Redesigning a three-helix minibinder against an ATP-grasp domain

Target, an ATP-grasp domain-containing protein from Enterobacterales (possibly one domain of a longer chain): RSIKGREIECAVLGNDNPQASTCGEIVLNSEFYAYDTKYIDDNGAQVVVPAQIPSGVNDKIRAIAIQAYQTLGCAGMARVDVFLTADNEVVINEINTLPGFTNISMYPKLWQASGLGYTDLISRLIELALERHTANNALKTTM
Starting binder, 83 residues: QEEEEELKKWRDLLKRIIDRLEREKEEMKEEGESKEEIEMLEQMKKKIAELLTQLDIQPYTPDLVEKIPPKLEEIVKMFMKFQ

A model of the two together, with the target as the first chain:
């Protein structure tokens, strides 16, 4: 049985000190037209960034996304997808460590809405990868 | 005009990445990292330089601008494998 709720997505960026983006929402055309069942969803979902949710709920989801990211030992990037119930409960659906990354993909759109542009995001990801590699090699040399 | 400014940002980004990889290569040599890992970084740098060359020698076109984000995505994936 599917979970009834809104599909919210949050981007996370960082290694040891990750930060979360503002949230975005996937609005399904069938849910948008649930009151009128005559429409057929042939174009997929609409993306709404920032998500139209209270700031307190946004902050709650961002905190949960960071916690999940850290618990799973993620590094660099991930997109954390959750369901937000009518009672404002947050249920983690999926964590995607290699989200789509063209300039129209959700992950960069979330960062753009948070004030981090596409080219700056790429620079940050590359720096994080190089920092991670250096840290991993330091572990190899400490015997 | 807006597309020309975006192309400039991408060109500047690629130049910054190349400079950053040169610095990383020097640091890896100082730390005694394997010749194989240094060669991987050199190959990553060459791939980025090829893209920069394409941007420098081709006339501005909307087709070129549309092709760049997928190539940038592949560059990011390459770094994610390196880490």

ATP-grasp enzymes use ATP to activate a carboxylate for attack by a nucleophile. The binder sits against two parts of this target: helical residues between Tyr118 and Lys140, and a groove edge made of Ala75 to Met77 and the loop from Thr97 to Asn103. Every structure and every effect on binding described here is computed; none has been measured at the bench.

In the starting model, Leu13, Ile17 and Leu21 of binder helix 1 lie along the target's helical surface, and the binder's Arg20 forms a salt bridge with the target's Glu127. Glu33 and Glu37 reach the target's Asn137, and Glu37 also pairs with its Lys140. From binder helix 3, Pro69, Glu73, Val76 and Met80 face the loops and Met77, while Phe79 and, just beyond, Phe82 cover the greasy patch around the target's Leu130. Mutations are tried on the template, meaning the best design so far, and are kept only if predicted binding improves.

1. The sequence containing Leu13 to Thr, Leu21 to Tyr and Glu33 to Gln is predicted to bind the target far more loosely than the template. In the template, Leu13 rests on the target's Thr119, Ile122 and Ser123, Leu21 covers its Leu130, and loop residue Glu33 hydrogen-bonds to its Asn137. The variant has no reliably modelled placement, so its new contacts cannot be read. Losing greasy surface at position 13 may contribute, but the three changes cannot be separated. The template stays as it was.

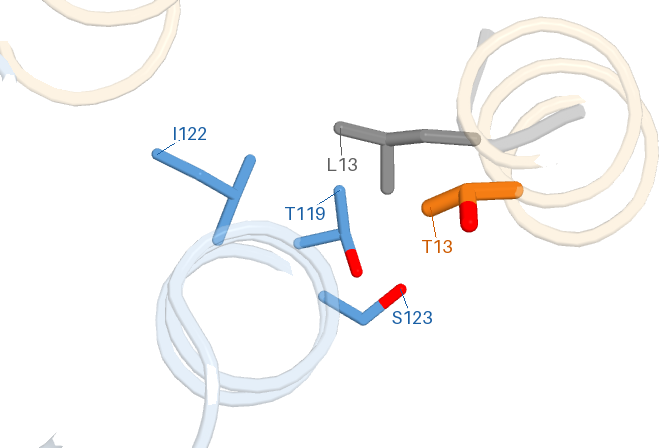
Close-up of Leu13 to Thr, with the old side chain in gray, the new one in orange and the target's Thr119, Ile122 and Ser123 in blue. In every panel, a dashed line is a polar contact in that particular model; a bond that most other predictions lack is treated as absent in the text.

2. When introduced into this binder, Arg20 to Gln with Leu41 to Ser is predicted to impair binding to the target severely. Arg20, on helix 1, lies over the target's Glu127 and Leu130 and forms a salt bridge with Glu127; Leu41, on helix 2, only grazes Leu130. The model finds no dependable pose for the pair. Glutamine is neutral and cannot replace the salt bridge, which probably matters, though the serine may share the blame. Neither mutation is carried forward.

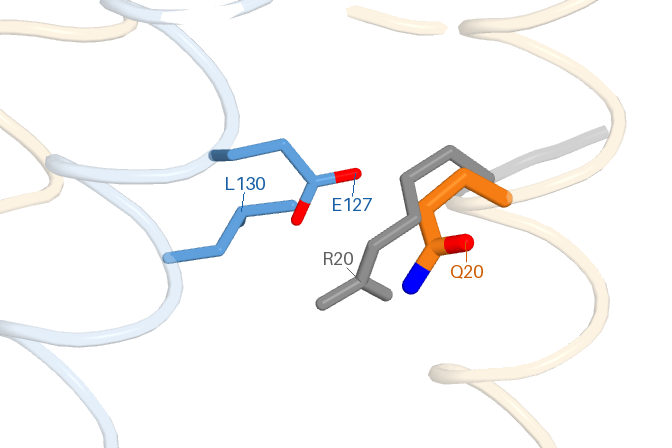
Close-up of Arg20 to Gln, the variant laid onto the earlier design's pose, with the target's Glu127 and Leu130.

3. It is the Glu37 to Asp variant whose predicted binding to the target is assessed here, and that binding is about on par with that of the template. Glu37, on helix 2, hydrogen-bonds to the target's Asn137 and forms a salt bridge with its Lys140. The shorter Asp37 gives up both and leans on the target's His133 instead, while the binder's Met80 gains contact with the target's Leu125. These polar contacts at the rim therefore seem to add little on balance. With no gain, the template keeps Glu37.

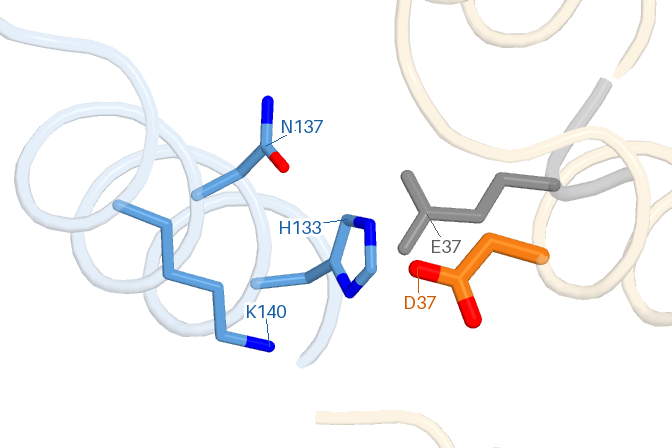
Close-up of Glu37 to Asp, with the target's His133, Asn137 and Lys140.

4. The variant with Phe79 to Tyr and Phe82 to Leu is set against the template, and its predicted binding to the target is found to be far inferior. Phe79, near the end of helix 3, covers the target's Ile126, Ala129 and Leu130; Phe82, just past the helix, touches its Leu130 and His133. No trustworthy pose emerges for the double variant. One likely cost is the tyrosine's polar hydroxyl in a greasy setting, but the loss of the ring at 82 could equally be responsible. Both phenylalanines remain in the template.

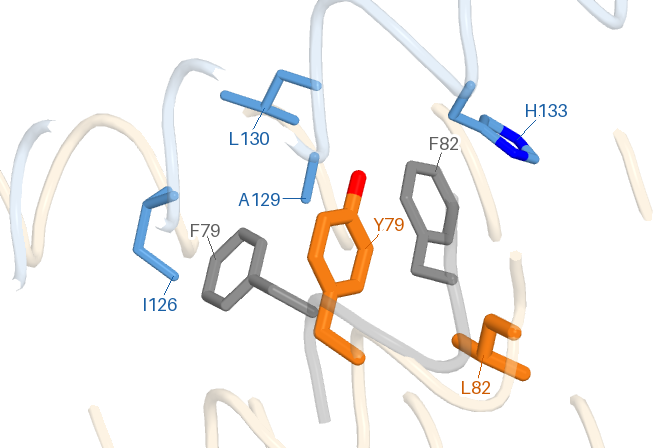
Close-up of Phe79 to Tyr and Phe82 to Leu, with the target's Ile126, Ala129, Leu130 and His133.

5. The sequence containing Glu37 to Gln and Phe82 to Asp is predicted to bind the target far more loosely. Glutamine removes the charge that Glu37 offers the target's Lys140, and aspartate replaces the aromatic ring that Phe82 sets against Leu130 and His133. The model cannot place this variant with confidence. A small charged group is a poor substitute for a ring beside a leucine, so the change at 82 is a plausible culprit, though it is not isolated here. The template is unchanged.

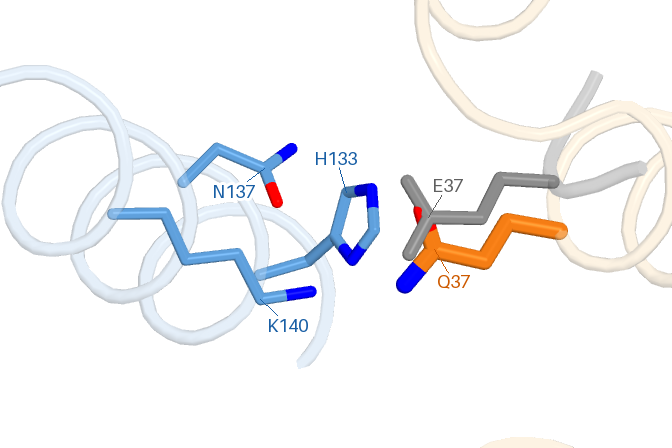
Close-up of Glu37 to Gln, with the target's His133, Asn137 and Lys140.

6. When introduced into this binder, Arg20 to Tyr, Glu37 to Asp and Glu73 to Val together are predicted to impair binding to the target strongly. Arg20 supplies the salt bridge to the target's Glu127, and Glu73, on helix 3, hydrogen-bonds to the backbone of its Phe101. The placement of the triple variant is too uncertain to interpret. Because Glu37 to Asp alone is nearly neutral, suspicion falls on the other two, neither of which can make the polar contact it replaces in the same way. All three are dropped.

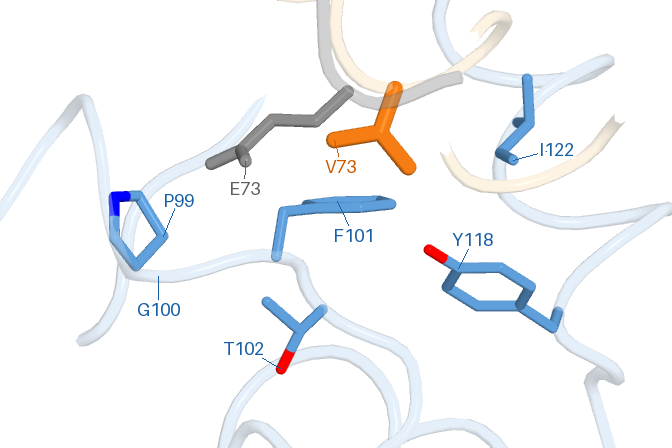
Close-up of Glu73 to Val, with the target's Pro99, Gly100, Phe101, Thr102, Tyr118 and Ile122.

7. It is the variant with Leu21 to Met, Glu24 to Asp and Phe79 to Ile whose predicted binding to the target is assessed here, and that binding is far weaker than that of the template. All three residues converge on the target's Leu130, and Glu24, on helix 1, also hydrogen-bonds to its Thr134. The model offers no settled pose. Asp24 is shorter and Ile79 lacks a ring, so contact is probably lost around Leu130, but no single mutation can be blamed. The template stands.

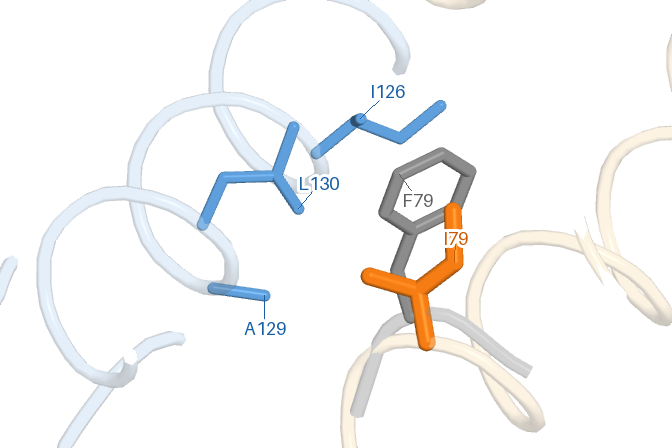
Close-up of Phe79 to Ile, with the target's Ile126, Ala129 and Leu130.

8. The variant with Leu13 to Thr, Phe79 to Gly and Phe82 to Val is set against the template, and its predicted binding to the target is found to be far inferior. Here each new side chain is smaller than the one it replaces: Leu13 on the target's Thr119 and Ile122, Phe79 on its Ile126, Ala129 and Leu130, and Phe82 on its Leu130 and His133. The variant's pose is unreliable. Taken together, the lost greasy surface is the likely reason, with the shares unknown. None of the three is kept.

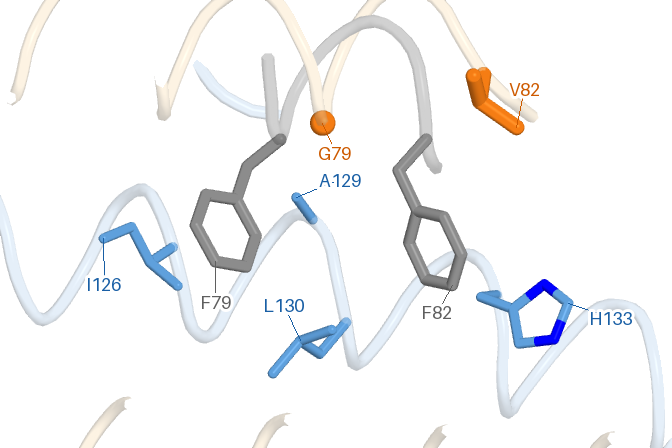
Close-up of Phe79 to Gly and Phe82 to Val, with the target's Ile126, Ala129, Leu130 and His133.

9. The sequence containing Glu33 to Asp, Leu72 to Met and Glu73 to Tyr is predicted to bind the target more loosely. This time the pose is readable. Asp33 keeps its hydrogen bond to the target's Asn137, and Met72 still touches its Ile122. Tyr73 reaches the target's Met77 and Phe101 and hydrogen-bonds to the backbone of Pro99 rather than Phe101. Elsewhere, Arg20 loses its packing on the target's Glu127, Leu21 on its Leu130 and Pro69 on its Thr102. The bulky tyrosine may force these adjustments, but the trial does not isolate it. The template keeps its original residues.

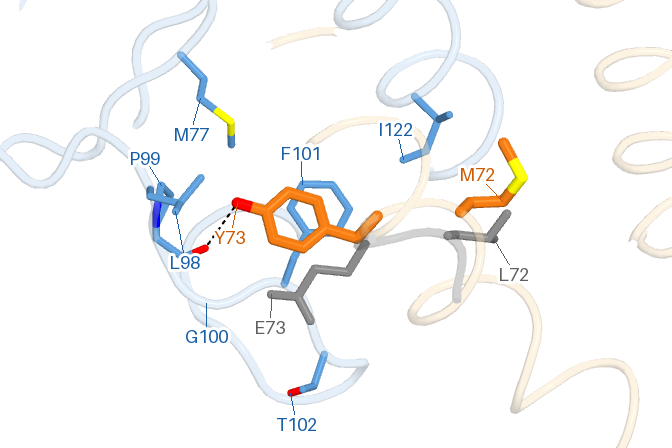
Close-up of Glu73 to Tyr and Leu72 to Met, with the target's Met77, Leu98, Pro99, Gly100, Phe101, Thr102 and Ile122.

10. When introduced into this binder, Glu73 to Ile is predicted to impair binding to the target severely. This is a single change, so the effect belongs to position 73. Glu73 hydrogen-bonds to the backbone of the target's Phe101 and touches its side chain; isoleucine can offer only the greasy contact, and the model finds no dependable pose. The missing side-chain hydrogen bond is the probable reason. The template retains Glu73.

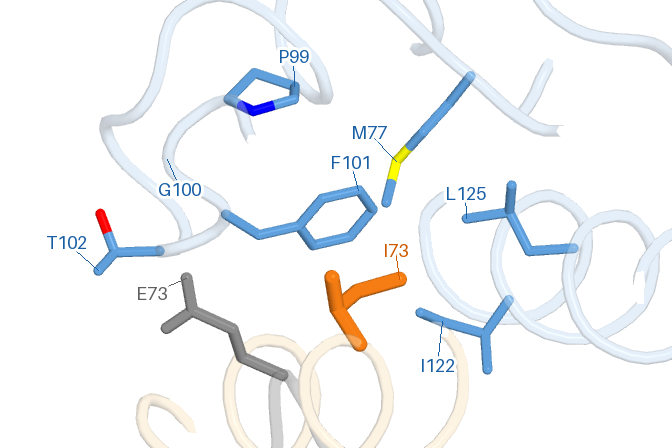
Close-up of Glu73 to Ile, with the target's Met77, Pro99, Gly100, Phe101, Thr102, Ile122 and Leu125.

11. It is the variant with Lys9 to Gln, Arg20 to Tyr and Gln83 to Phe whose predicted binding to the target is assessed here, and that binding is far weaker than that of the template. The binder shifts on the target. Gln9 grazes the target's Thr119 much as Lys9 does, whereas Tyr20 keeps Leu130 but loses the salt bridge to Glu127. Phe83, at the chain's end, trades Ala129, Arg132 and a backbone hydrogen bond to Asn136 for contact with His133. The lost salt bridge may weigh most, though the shift blurs any assignment. The template does not change.

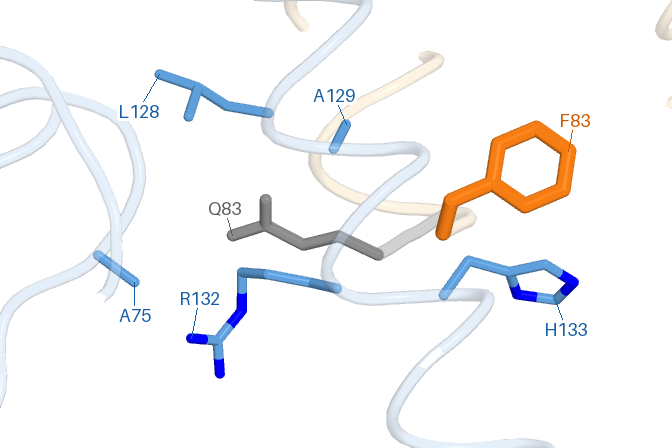
Close-up of Gln83 to Phe, with the target's Ala75, Leu128, Ala129, Arg132 and His133.

12. The Glu73 to Gln variant is set against the template, and its predicted binding to the target is found to be superior. Glu73 hydrogen-bonds to the backbone of the target's Phe101; Gln73 does so too, and adds the backbone of Thr102, while still touching Phe101. Nearby, the binder's Met80 gains the target's Leu125 as Val76 lets go of it. A neutral amide that can hydrogen-bond probably suits this exposed loop backbone better than a carboxylate. Gln73 enters the template.

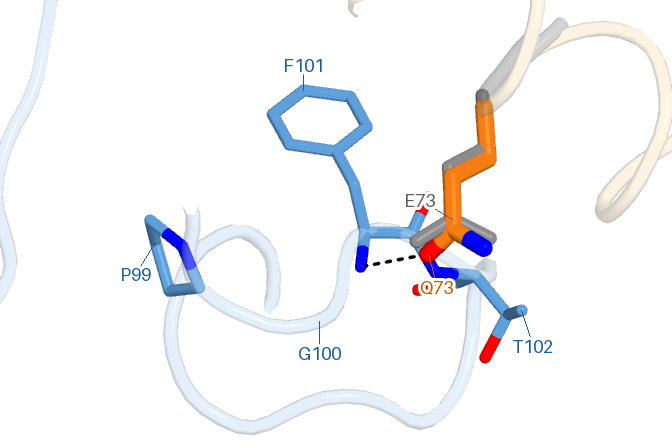
Close-up of Glu73 to Gln, with the target's Pro99, Gly100, Phe101 and Thr102.

13. The sequence containing Pro69 to Asp is predicted to bind the target far more loosely. Pro69, on helix 3, rests on the target's Thr102 and Asn103. Asp69 looks well connected, with hydrogen bonds to the backbone of Asn103 and to Tyr118, but Gln73 loses its hydrogen bonds to the backbone of Phe101 and Thr102. That loss may be part of the cost; the contacts do not fully explain so large a drop. Pro69 stays in the template.

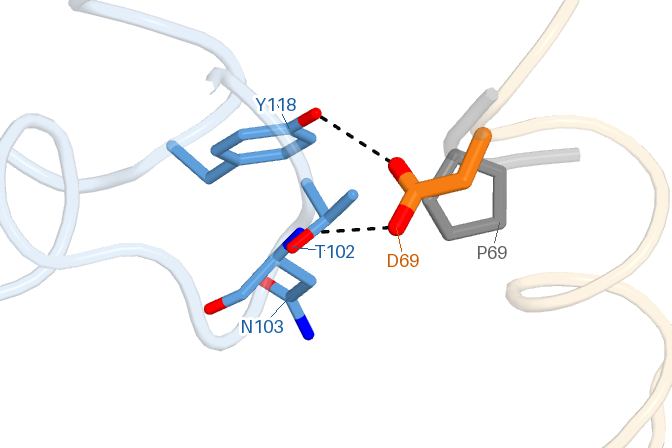
Close-up of Pro69 to Asp, with the target's Thr102, Asn103 and Tyr118.

14. When introduced into this binder, Lys77 to His with Met80 to Gln is predicted to improve binding to the target. Lys77, on helix 3, merely brushes the target's Leu98; His77 sits against it and hydrogen-bonds to the backbone of Pro99. Met80 makes greasy contacts with the target's Met77, Leu98 and Leu125. Gln80 gives up Leu125, but its side chain hydrogen-bonds to the backbone of Ala75, Met77 and Thr97. Phe82 loses its contact with Leu130, so the gain has a price. The new polar contacts with the target's backbone probably outweigh it, though the two mutations are not separated. Both join the template.

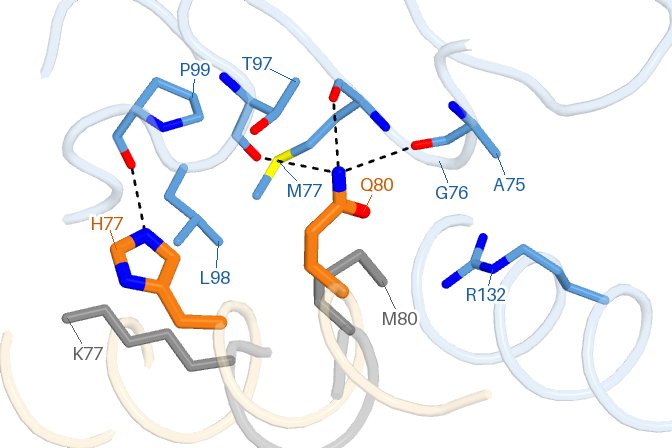
Close-up of Met80 to Gln and Lys77 to His, with the target's Ala75, Gly76, Met77, Thr97, Leu98, Pro99 and Arg132.

15. It is the variant with Lys9 to Asp and Leu41 to Lys whose predicted binding to the target is assessed here, and that binding is far weaker than that of the template. Both positions lie at the margin: Lys9 grazes the target's Thr119 and Leu41 its Leu130. The model reaches no confident placement, and such slight contacts do not explain so large a loss. The template is left alone.

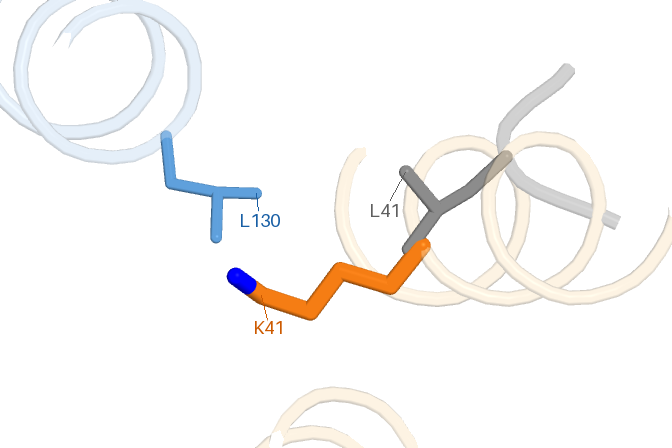
Close-up of Leu41 to Lys, with the target's Leu130.

16. The variant with Glu24 to Tyr, Glu27 to Arg and Glu66 to Tyr is set against the template, and its predicted binding to the target is found to be superior. In the template, Glu24 only packs against the target's Leu130. Tyr24 covers Leu130 and His133 and hydrogen-bonds to His133, to Thr134 and to the backbone of Leu130 and Thr134. Arg27 just grazes Thr134, and Tyr66 makes no lasting contact with the target. Tyrosine's mix of ring and hydroxyl is the likeliest source of the gain, although the trial does not isolate it. All three mutations enter the template.

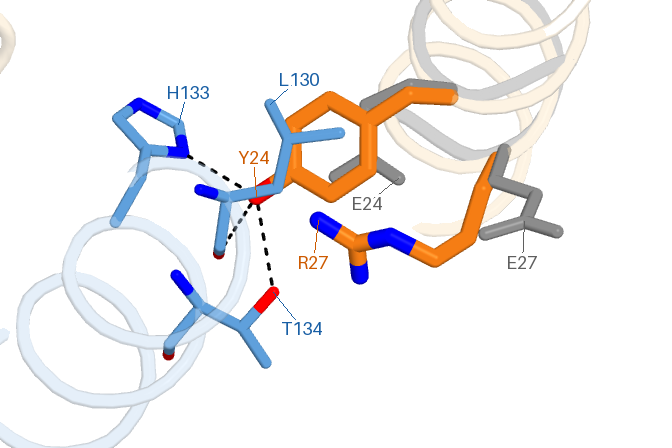
Close-up of Glu24 to Tyr and Glu27 to Arg, with the target's Leu130, His133 and Thr134.

17. The sequence containing Tyr24 to Ile is predicted to bind the target more loosely. Ile24 keeps the contact with the target's Leu130 but loses His133 and every hydrogen bond that Tyr24 makes. Arg20 and Leu21 also lose packing on the target, while Glu6 and Trp10 gain hydrogen bonds to its Thr119. As a single change, this supports a real role for the tyrosine in the model: greasy contact alone does not appear to be enough here. The template keeps Tyr24.

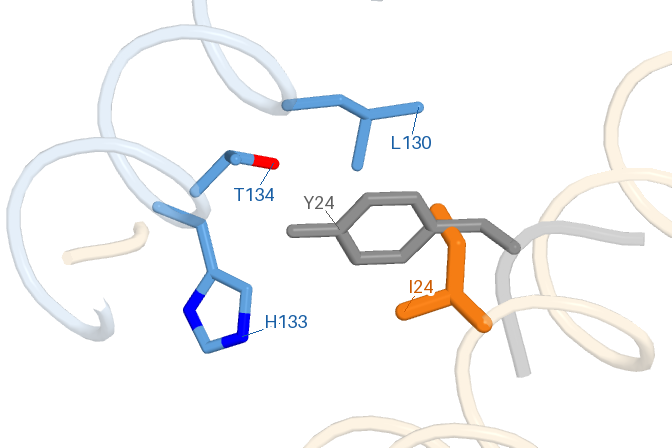
Close-up of Tyr24 to Ile, with the target's Leu130, His133 and Thr134.

18. When introduced into this binder, Arg20 to Tyr with Phe79 to Met is predicted to impair binding to the target. Met79 holds on to the target's Ile126 and Ala129 and adds Leu130, and its backbone still hydrogen-bonds to Arg132. Tyr20 still lies against Glu127 and Leu130, but the salt bridge to Glu127 is gone. That loss is the more likely cause, although the two changes come together. Neither is adopted.

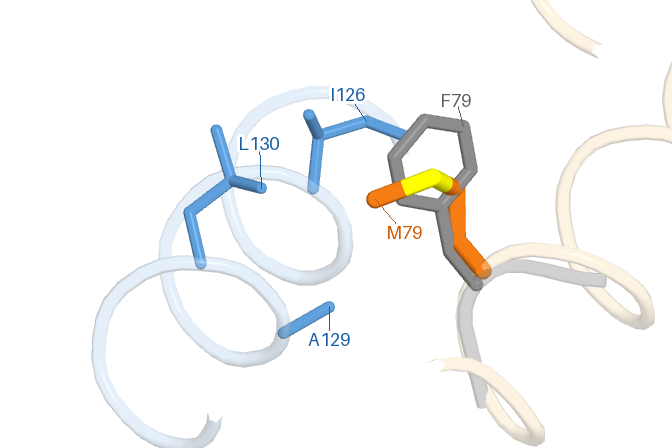
Close-up of Phe79 to Met, with the target's Ile126, Ala129 and Leu130.

The best design overall is therefore the template from trial 16, carrying Glu24 to Tyr, Glu27 to Arg, Glu66 to Tyr, Glu73 to Gln, Lys77 to His and Met80 to Gln. It is predicted to bind far more tightly than the starting binder.

Final binder: QEEEEELKKWRDLLKRIIDRLERYKERMKEEGESKEEIEMLEQMKKKIAELLTQLDIQPYTPDLVYKIPPKLQEIVHMFQKFQ

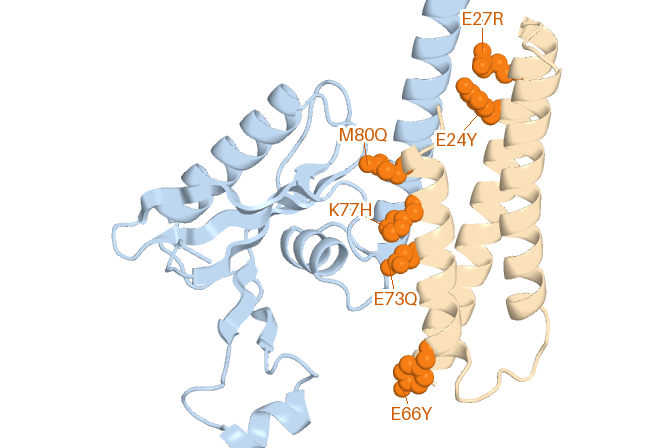
The whole final complex, with the target in pale blue, the binder in pale orange and the side chains that differ from the start as orange spheres.

What this target wants from a binder, as far as the predictions show, is a greasy core with well-placed polar groups around it. Along helix 1, they favor leucine at 13 and 21 against the target's helical surface, and arginine at 20 facing Glu127; every replacement tried there comes with a loss, though always alongside other mutations. At 24 they favor tyrosine, which combines a ring with hydrogen bonding, and the single change to isoleucine supports this.

Facing the loops, position 73 calls for a side chain that hydrogen-bonds to the target's backbone: glutamine is favored over glutamate, and isoleucine is strongly disfavored. His77 and Gln80 appear to serve the same need, though they are tested only as a pair. Proline is clearly preferred to aspartate at 69, even though the aspartate makes hydrogen bonds of its own.

Around the target's Leu130, the predictions favor keeping phenylalanine at 79 and 82, with the caution that neither is ever changed alone. Position 37 is more forgiving, since aspartate does about as well as glutamate. What to avoid, on this evidence, is removing the charge at 20, putting a purely greasy side chain at 73 or 24, or trimming several core residues at once.